A lone tyrosine is the only aromatic residue in the patch of KmtR considered here, a mostly helical surface where alanines lie among glutamines and positively charged side chains. KmtR, a helix-turn-helix transcriptional regulator from Actinomycetes, was the target for a 66-residue minibinder.

Target sequence: MSTPYEGRIPATPERLAAAAGTFDLLSVPGRLHLVWLLAGGESDVTTLSERTGASIPATSQQLAKLRAAGVVSSRREGRRQLYRVDDPHIVTLVQAMFEHIAADGTIALDPDERRPPRRPRFQSAG

Starting binder: MSERREELIEQKAAVFARYLRREAARHGDPEDAEDDIEEQLRAFENMSDEELDAFRDDFSDLFVNQ

In silico complex, binder last:
Amino acid sequence: MSTPYEGRIPATPERLAAAAGTFDLLSVPGRLHLVWLLAGGESDVTTLSERTGASIPATSQQLAKLRAAGVVSSRREGRRQLYRVDDPHIVTLVQAMFEHIAADGTIALDPDERRPPRRPRFQSAG
Amino acid sequence: MSERREELIEQKAAVFARYLRREAARHGDPEDAEDDIEEQLRAFENMSDEELDAFRDDFSDLFVNQ
């Protein structure tokens, strides 16, 4: 926990394939946006379409790609399908990237620029 | 109504349907694929003719014939 490199996780072929597949999925901004929106909760295609600015058919097609890859699932509720994220590791990955990217798209090289020093408890803990 | 509209819907839905059925055969549930295809058809049917004409699917990465 305190050092991200301790206890290095083995780079098995299965892990490499899954991670590469995730990056391939996320390389399309529309799919990335959908994953991020669904991290905030279940949603239907109409709401996602409005939020991303894509048409309903385009949004549905991107959701189908995410579903086929196992990233999201859907359940039918009446006449609509509600989508949700099934793989929280993708949400964590996107969040980590966003934490280092400014609103204008500039990538911050130091992830601690926006956080207090690594000795954060000078006040609350002493 | 218009035969052209029906042909466009079938054309655009066919690409999507091929993708979904192929993925369901590999890793999915065929019933979910057919539900998604039906939803896509319904969405196309609700589009205006202008929107339908302008729609281009984003499945170019699925044409893996290299």
């Amino acid at each position: 926990m305190s050092t991200p490199y301790e206890g290095r996780i083995p780079a098995t072929p299965e892990r490499l394939a899954a991670a590469a597949g995730t990056f391939d999925l996320l390389s399309v901004p529309g799919r990335l946006h959908l994953v991020w929106l669904l991290a905030g909760g279940e949603s239907d295609v109409t709401t996602l379409s409005e939020r991303t600015g894509a048409s309903i058919p385009a949004t549905s097609q991107q959701l189908a790609k995410l579903r086929a890859a196992g990233v999201v699932s859907s359940r039918r509720e009446g006449r609509r399908q509600l989508y949700r994220v099934d793989d929280p590791h993708i949400v964590t990955l996107v969040q980590a990237m966003f934490e280092h990217i400014a609103a204008d798209g500039t990538i911050a090289l130091d992830p601690d620029e926006r956080r207090p020093p690594r000795r954060p408890r000078f006040q609350s803990a002493g | 109504m218009s035969e052209r509209r029906e042909e466009l819907i079938e054309q655009k839905a066919a690409v999507f349907a091929r993708y979904l059925r192929r993925e369901a055969a590999r890793h999915g549930d065929p019933e979910d694929a057919e539900d998604d295809i039906e939803e896509q058809l319904r969405a196309f049917e609700n589009m205006s003719d202008e929107e339908l004409d302008a729609f281009r699917d984003d499945f170019s990465d699925l044409f893996v014939n290299q």

All structures and outcomes below came from a structural model, so they are plausible predictions that no experiment has checked. The starting binder could not be placed reliably on the target. Each round made substitutions in the baseline, the best binder so far, and was compared with it.

## Round 1: D29N and D35R

D29N and D35R were favored by the calculation and became the baseline. The binder now had a defined pose, although its Asn29 made no steady contact and its Arg35 lay near the target's like-charged Arg67. These contacts do not explain the gain.

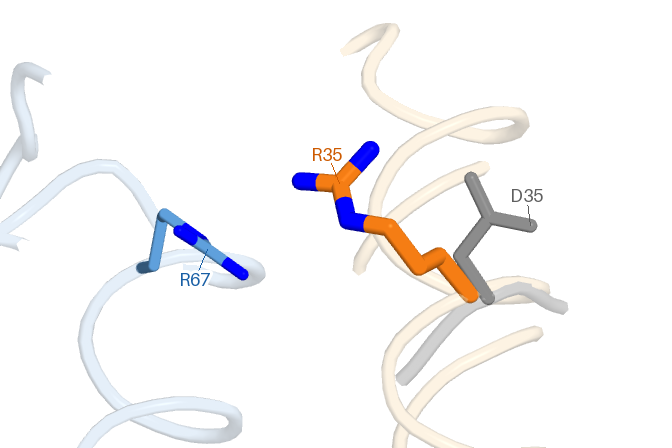
D35R near the target's Arg67, with the old binder laid onto the new pose, the old side chain gray, the new one orange and target residues blue. In every panel, a dashed line is a polar contact in that particular model; the text goes by what most predictions agree on, which may be fewer bonds.

## Round 2: Q40F and D57L

Q40F with D57L scored far below the baseline. The binder's Gln40 had rested against the target's Gln61, and its Asp57 had formed a backbone hydrogen bond with the target's Gln62. The variant had no reliable pose, so the loss could not be traced to either position.

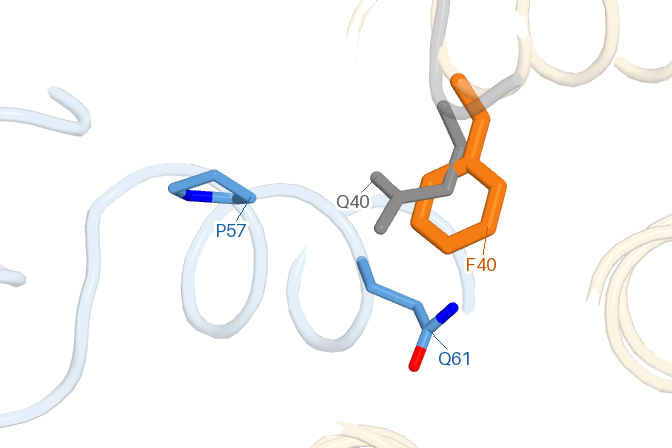
Q40F, laid onto the earlier pose, with the target's Pro57 and Gln61.

## Round 3: E39M and F44L

Computed binding went down with E39M and F44L, and the model could no longer place the binder. In the binder's second helix, Glu39 had lacked a steady partner and Phe44 had only grazed the target's Gln61, leaving no obvious explanation.

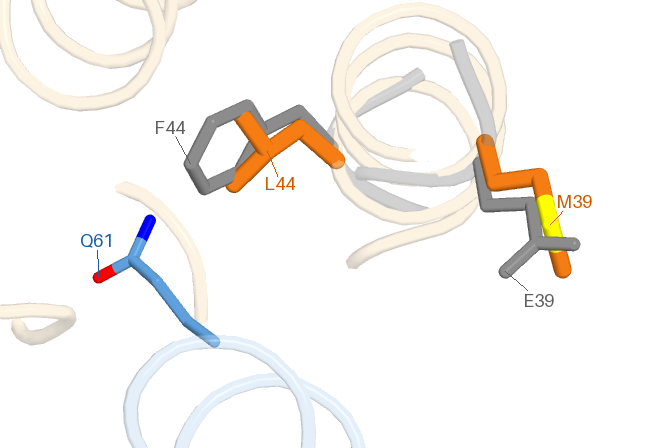
F44L and E39M, laid onto the earlier pose, with the target's Gln61.

## Round 4: F55L and D58T

The loop substitutions F55L and D58T were predicted to be harmful. The binder's Phe55 had covered the target's Pro57, Ala58 and Gln61, while its Asp58 brushed the target's Val28 and Gln62. No dependable pose remained. Leucine may have been too small to replace the ring, though the lost charge could also have mattered.

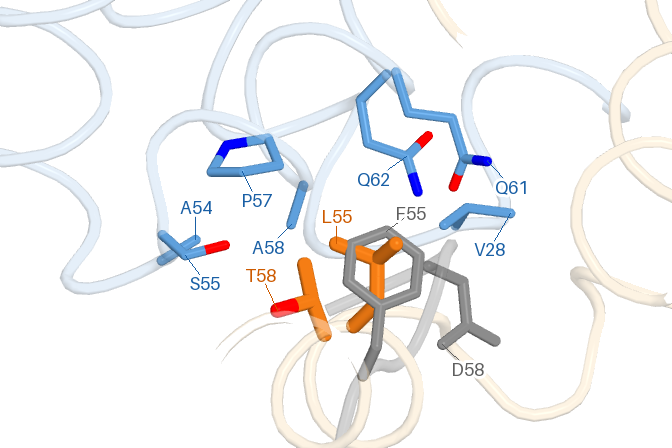
F55L and D58T with target residues including Pro57, Ala58, Gln61 and Gln62.

## Round 5: R35P and D57T

R35P and D57T made the binder much less likely to bind, by the model. Its Arg35 had been near the target's Arg67, and its Asp57 had a backbone hydrogen bond to the target's Gln62, but the variant's placement was uncertain. Proline cannot donate a backbone hydrogen bond and may have disrupted the second helix.

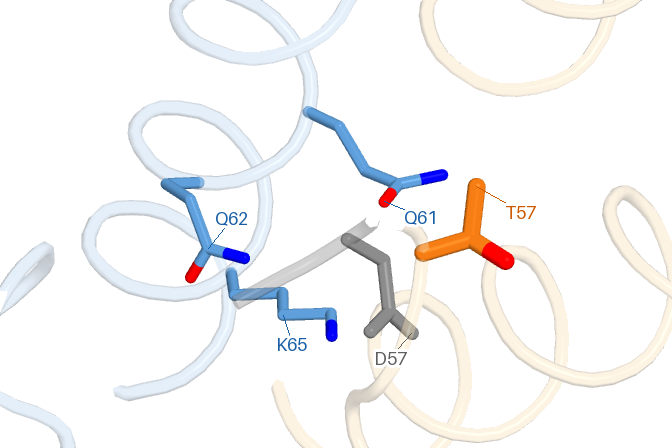
D57T, laid onto the earlier pose, with the target's Gln61, Gln62 and Lys65.

## Round 6: D32G, R56K and F59I

D32G, R56K and F59I scored above the baseline and were kept. All three loop contacts were light: Gly32 brushed the target's Arg67 as aspartate had, Lys56 brushed its Gln61 where arginine had brushed its Ala58, and Ile59 newly reached its Lys65.

The pose shifted, separating the binder's Arg35 from the target's Arg67 and breaking the bond from the binder's Asp57 to the target's Gln62. The new seating may have mattered more than any single side chain.

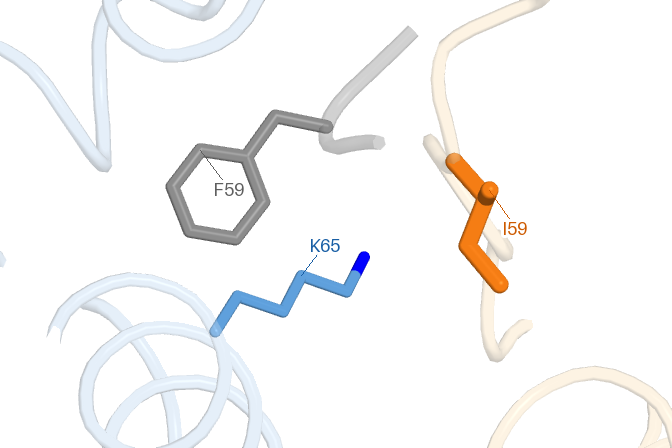
F59I beside the target's Lys65, with the old binder laid onto the new pose.

## Round 7: Q40F and M47Q

The calculation strongly disfavored Q40F with M47Q, which left no trustworthy pose. The binder's Gln40 had hydrogen-bonded to the backbone of the target's Pro57 and packed against its Gln61, while the binder's Met47 lay on that same proline. Removing a hydrogen bond and a nonpolar contact together may have loosened this spot.

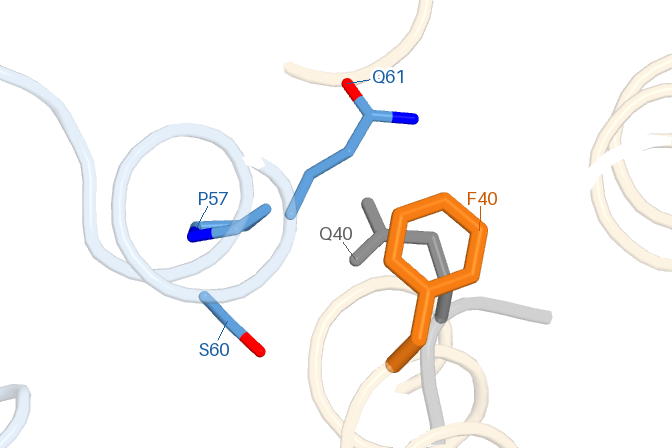
Q40F with the target's Pro57, Ser60 and Gln61.

## Round 8: A33V, R35E and F44L

Computed binding went up with A33V, R35E and F44L, giving a new baseline. Binder positions 33 and 35 had no steady contact before or after, and Leu44 gave up phenylalanine's faint touch on the target's Gln61. Elsewhere, the binder's Asn29 began packing against the target's Ala68, so the benefit was perhaps indirect.

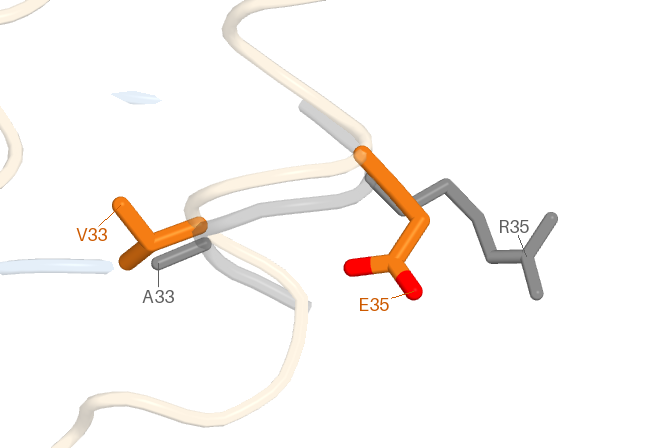
R35E and A33V, with no target residue close enough to draw.

## Round 9: F16N and H27M

F16N and H27M, both in the first helix, were predicted to be very harmful. The binder's Phe16 had spanned the target's Gln61, Ala64 and Lys65, whereas asparagine reached only Gln61, albeit with a hydrogen bond. Met27 preserved histidine's contact with the target's Ala69, but the binder's Asn29 lost its packing and hydrogen bond with the target's Ala68. Reduced coverage of this helix probably contributed.

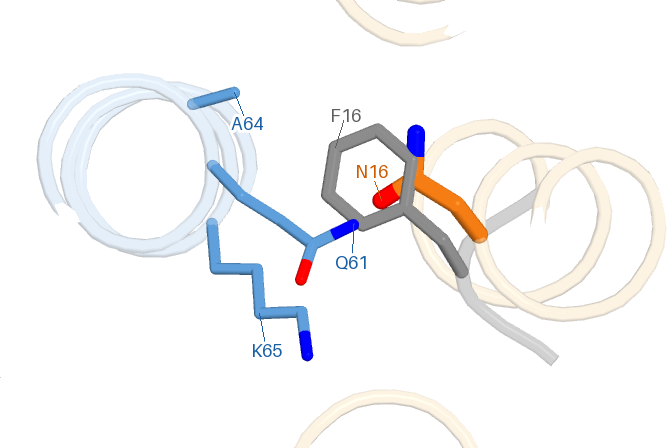
F16N with the target's Gln61, Ala64 and Lys65.

## Round 10: Q40F and D57L

This time, Q40F and D57L were favored by the calculation and carried forward. Where glutamine had packed only on the target's Gln61, Phe40 also covered its Pro57 and made a backbone hydrogen bond with its Ser60. Leu57 grazed the target's Gln61, where aspartate had no steady partner.

The binder's Ala24 gained the target's Ala68, and its Asp36 engaged the target's Arg67 and Tyr83, although its Phe16 and Leu20 left the target's Lys65. The same pair had fared badly in round 2, so the intervening substitutions had presumably created a pose that could accommodate it.

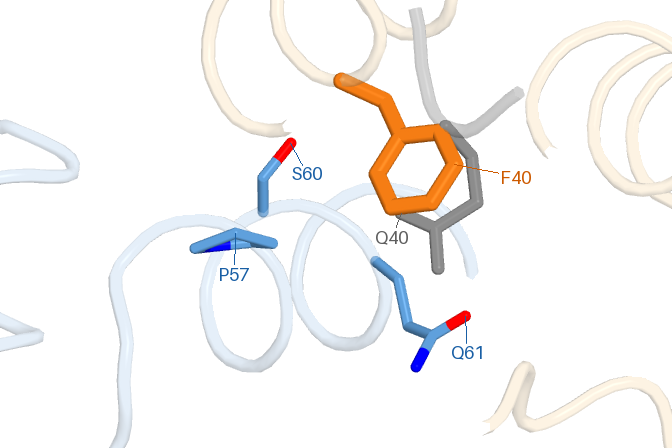
Q40F with the target's Pro57, Ser60 and Gln61.

## Round 11: E35D and F63M

E35D and F63M were predicted to be harmless but no real help, so the baseline stayed. Asp35 traded glutamate's light touch on the target's Gln81 for a salt bridge with its Arg76. Met63 kept phenylalanine's contacts with the target's Gly21 and Asp24 and added its Ala20, while the binder's Glu39 reached the target's Val45. More contacts did not bring a better prediction.

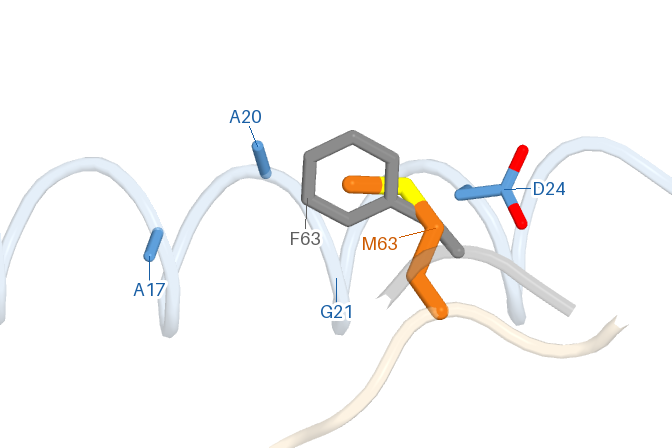
F63M with the target's Ala17, Ala20, Gly21 and Asp24.

## Round 12: E35D, L57F and I59F

E35D, L57F and I59F sent computed binding sharply down. Asp35 again paired with the target's Arg76. Phe57 only skimmed the target's Gln61, as leucine had, and Phe59 added a faint touch there to isoleucine's on the target's Lys65. The binder's Leu62 lost its packing on that lysine. Since E35D had been tolerated in round 11, the two bulky rings were the likelier cause.

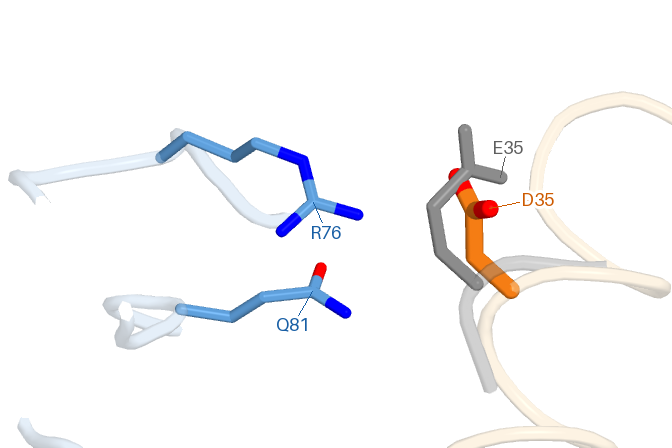
E35D with the target's Arg76 and Gln81.

## Round 13: E35R and N46G

With E35R and N46G, the binder was more likely to bind, by the model, and both were adopted. Glu35 had merely brushed the target's Gln81, but Arg35 hydrogen-bonded to it and lay against the target's Arg76. Arginines can stack despite their like charges, which may have helped. Binder position 46 had no steady contact either way.

The binder's Asp36 switched its hydrogen bond from the target's Tyr83 to Gln81. The binder's Glu31 gained a backbone hydrogen bond with the target's Arg67, and its Glu39 packed on the target's Val45.

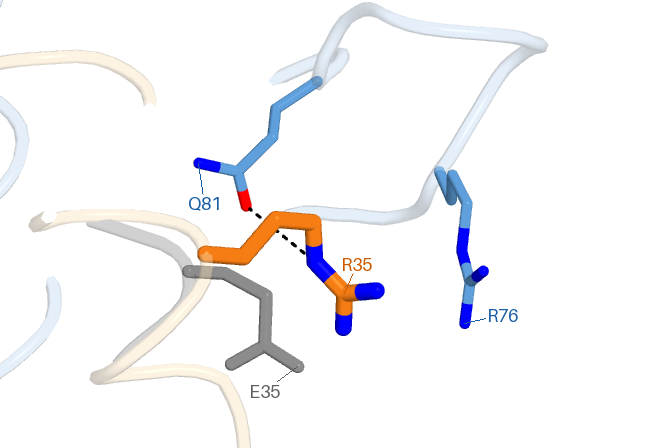
E35R with the target's Arg76 and Gln81.

## Round 14: F16H and S60E

F16H and S60E scored far below the baseline. His16 held the target's Gln61 but lost phenylalanine's contact with its Ala64. Glu60 traded serine's light touch on the target's Lys65 for equally light ones on its Asp24, Val28 and Arg31. The binder's Leu20 regained that lysine, but its Arg35 and Asp36 lost contacts with the target's Arg76, Arg67 and Gln81. A smaller, polar ring may have supported the interface less well.

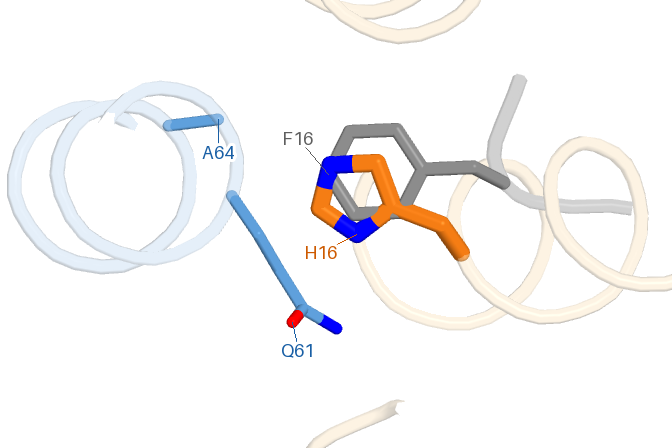
F16H with the target's Gln61 and Ala64.

## Round 15: L20Q, E39M and F63K

L20Q, E39M and F63K were heavily disfavored. Gln20 exchanged leucine's packing on the target's Ala64 for a hydrogen bond to its Arg67. Met39 kept the target's Val45 and added its Ile56, but lost glutamate's hydrogen bond to its Tyr83. Lys63 abandoned phenylalanine's contact with the target's Gly21.

The pose shifted, and the binder's first helix made new contacts while losing others at the target's Lys65, Ala68 and Ala69. Polar side chains probably suited the small nonpolar patches poorly.

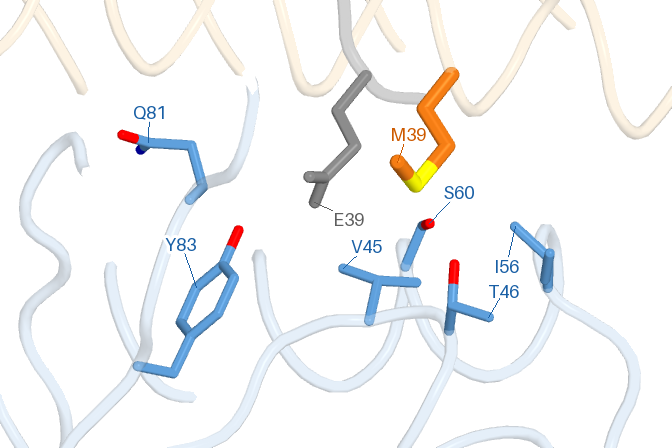
E39M with target residues including Val45, Ile56 and Tyr83.

## Round 16: F16S and N29Q

Computed binding fell steeply with F16S and N29Q. Ser16 kept neither of phenylalanine's contacts with the target's Gln61 and Ala64. Asn29 had packed on the target's Ala68 and bonded to its backbone, whereas the longer Gln29 reached its Arg67 and Gly70 instead. A new hydrogen bond from the binder's Glu39 to the target's Gln81 apparently could not compensate.

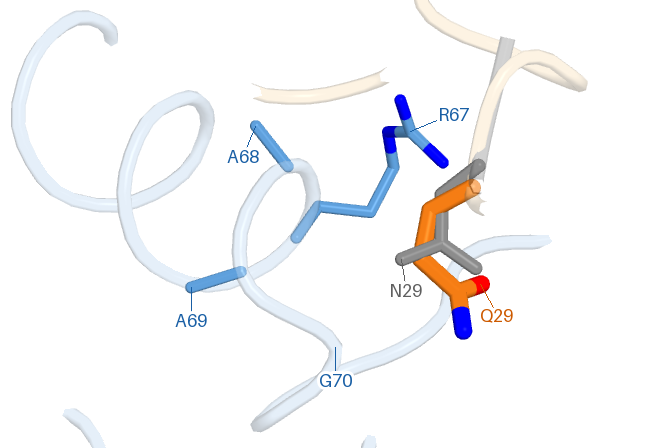
N29Q with the target's Arg67, Ala68, Ala69 and Gly70.

## What the target wants

The round 13 design was the best overall, scoring far above the start with a confidently modelled interface. It carried D29N, D32G, A33V, D35R, Q40F, F44L, N46G, R56K, D57L and F59I.

Final binder: MSERREELIEQKAAVFARYLRREAARHGNPEGVERDIEEFLRALEGMSDEELDAFKLDISDLFVNQ

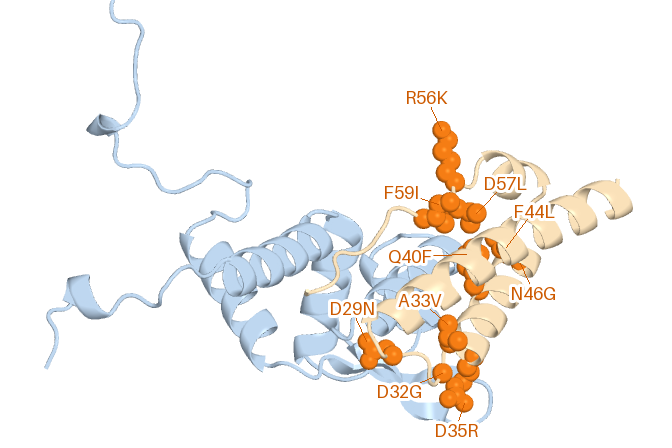
The final complex, with the target pale blue, the binder pale orange and side chains that differ from the start as orange spheres.

The predictions favored nonpolar cover along the target helix from Pro57 to Ala69. The binder's Phe40, Met47 and Phe55 gathered on the proline, its Phe16 and Leu20 covered Ala64, and its Tyr19 and Leu62 lay against Lys65. On a neighboring target helix, Gly21 accepted phenylalanine or methionine at binder position 63.

Around this core, the model favored well-placed polar groups. The binder's Asp36 formed a salt bridge with the target's Arg67, and its Asp58 did so with the target's Arg31 and Lys65. The binder's Asn29, Arg35 and Glu39 hydrogen-bonded to the target's Ala68 backbone, Gln81 and Tyr83, respectively.

No substitution was tested alone, but the predictions argued most consistently against smaller, polar replacements for the binder's Phe16. They also cautioned against polar residues at binder positions 20, 47 and 63, proline at 35, and paired aromatic rings at 57 and 59. Phenylalanine at 40 was favored only after the pose had changed, so such preferences depended on the rest of the binder.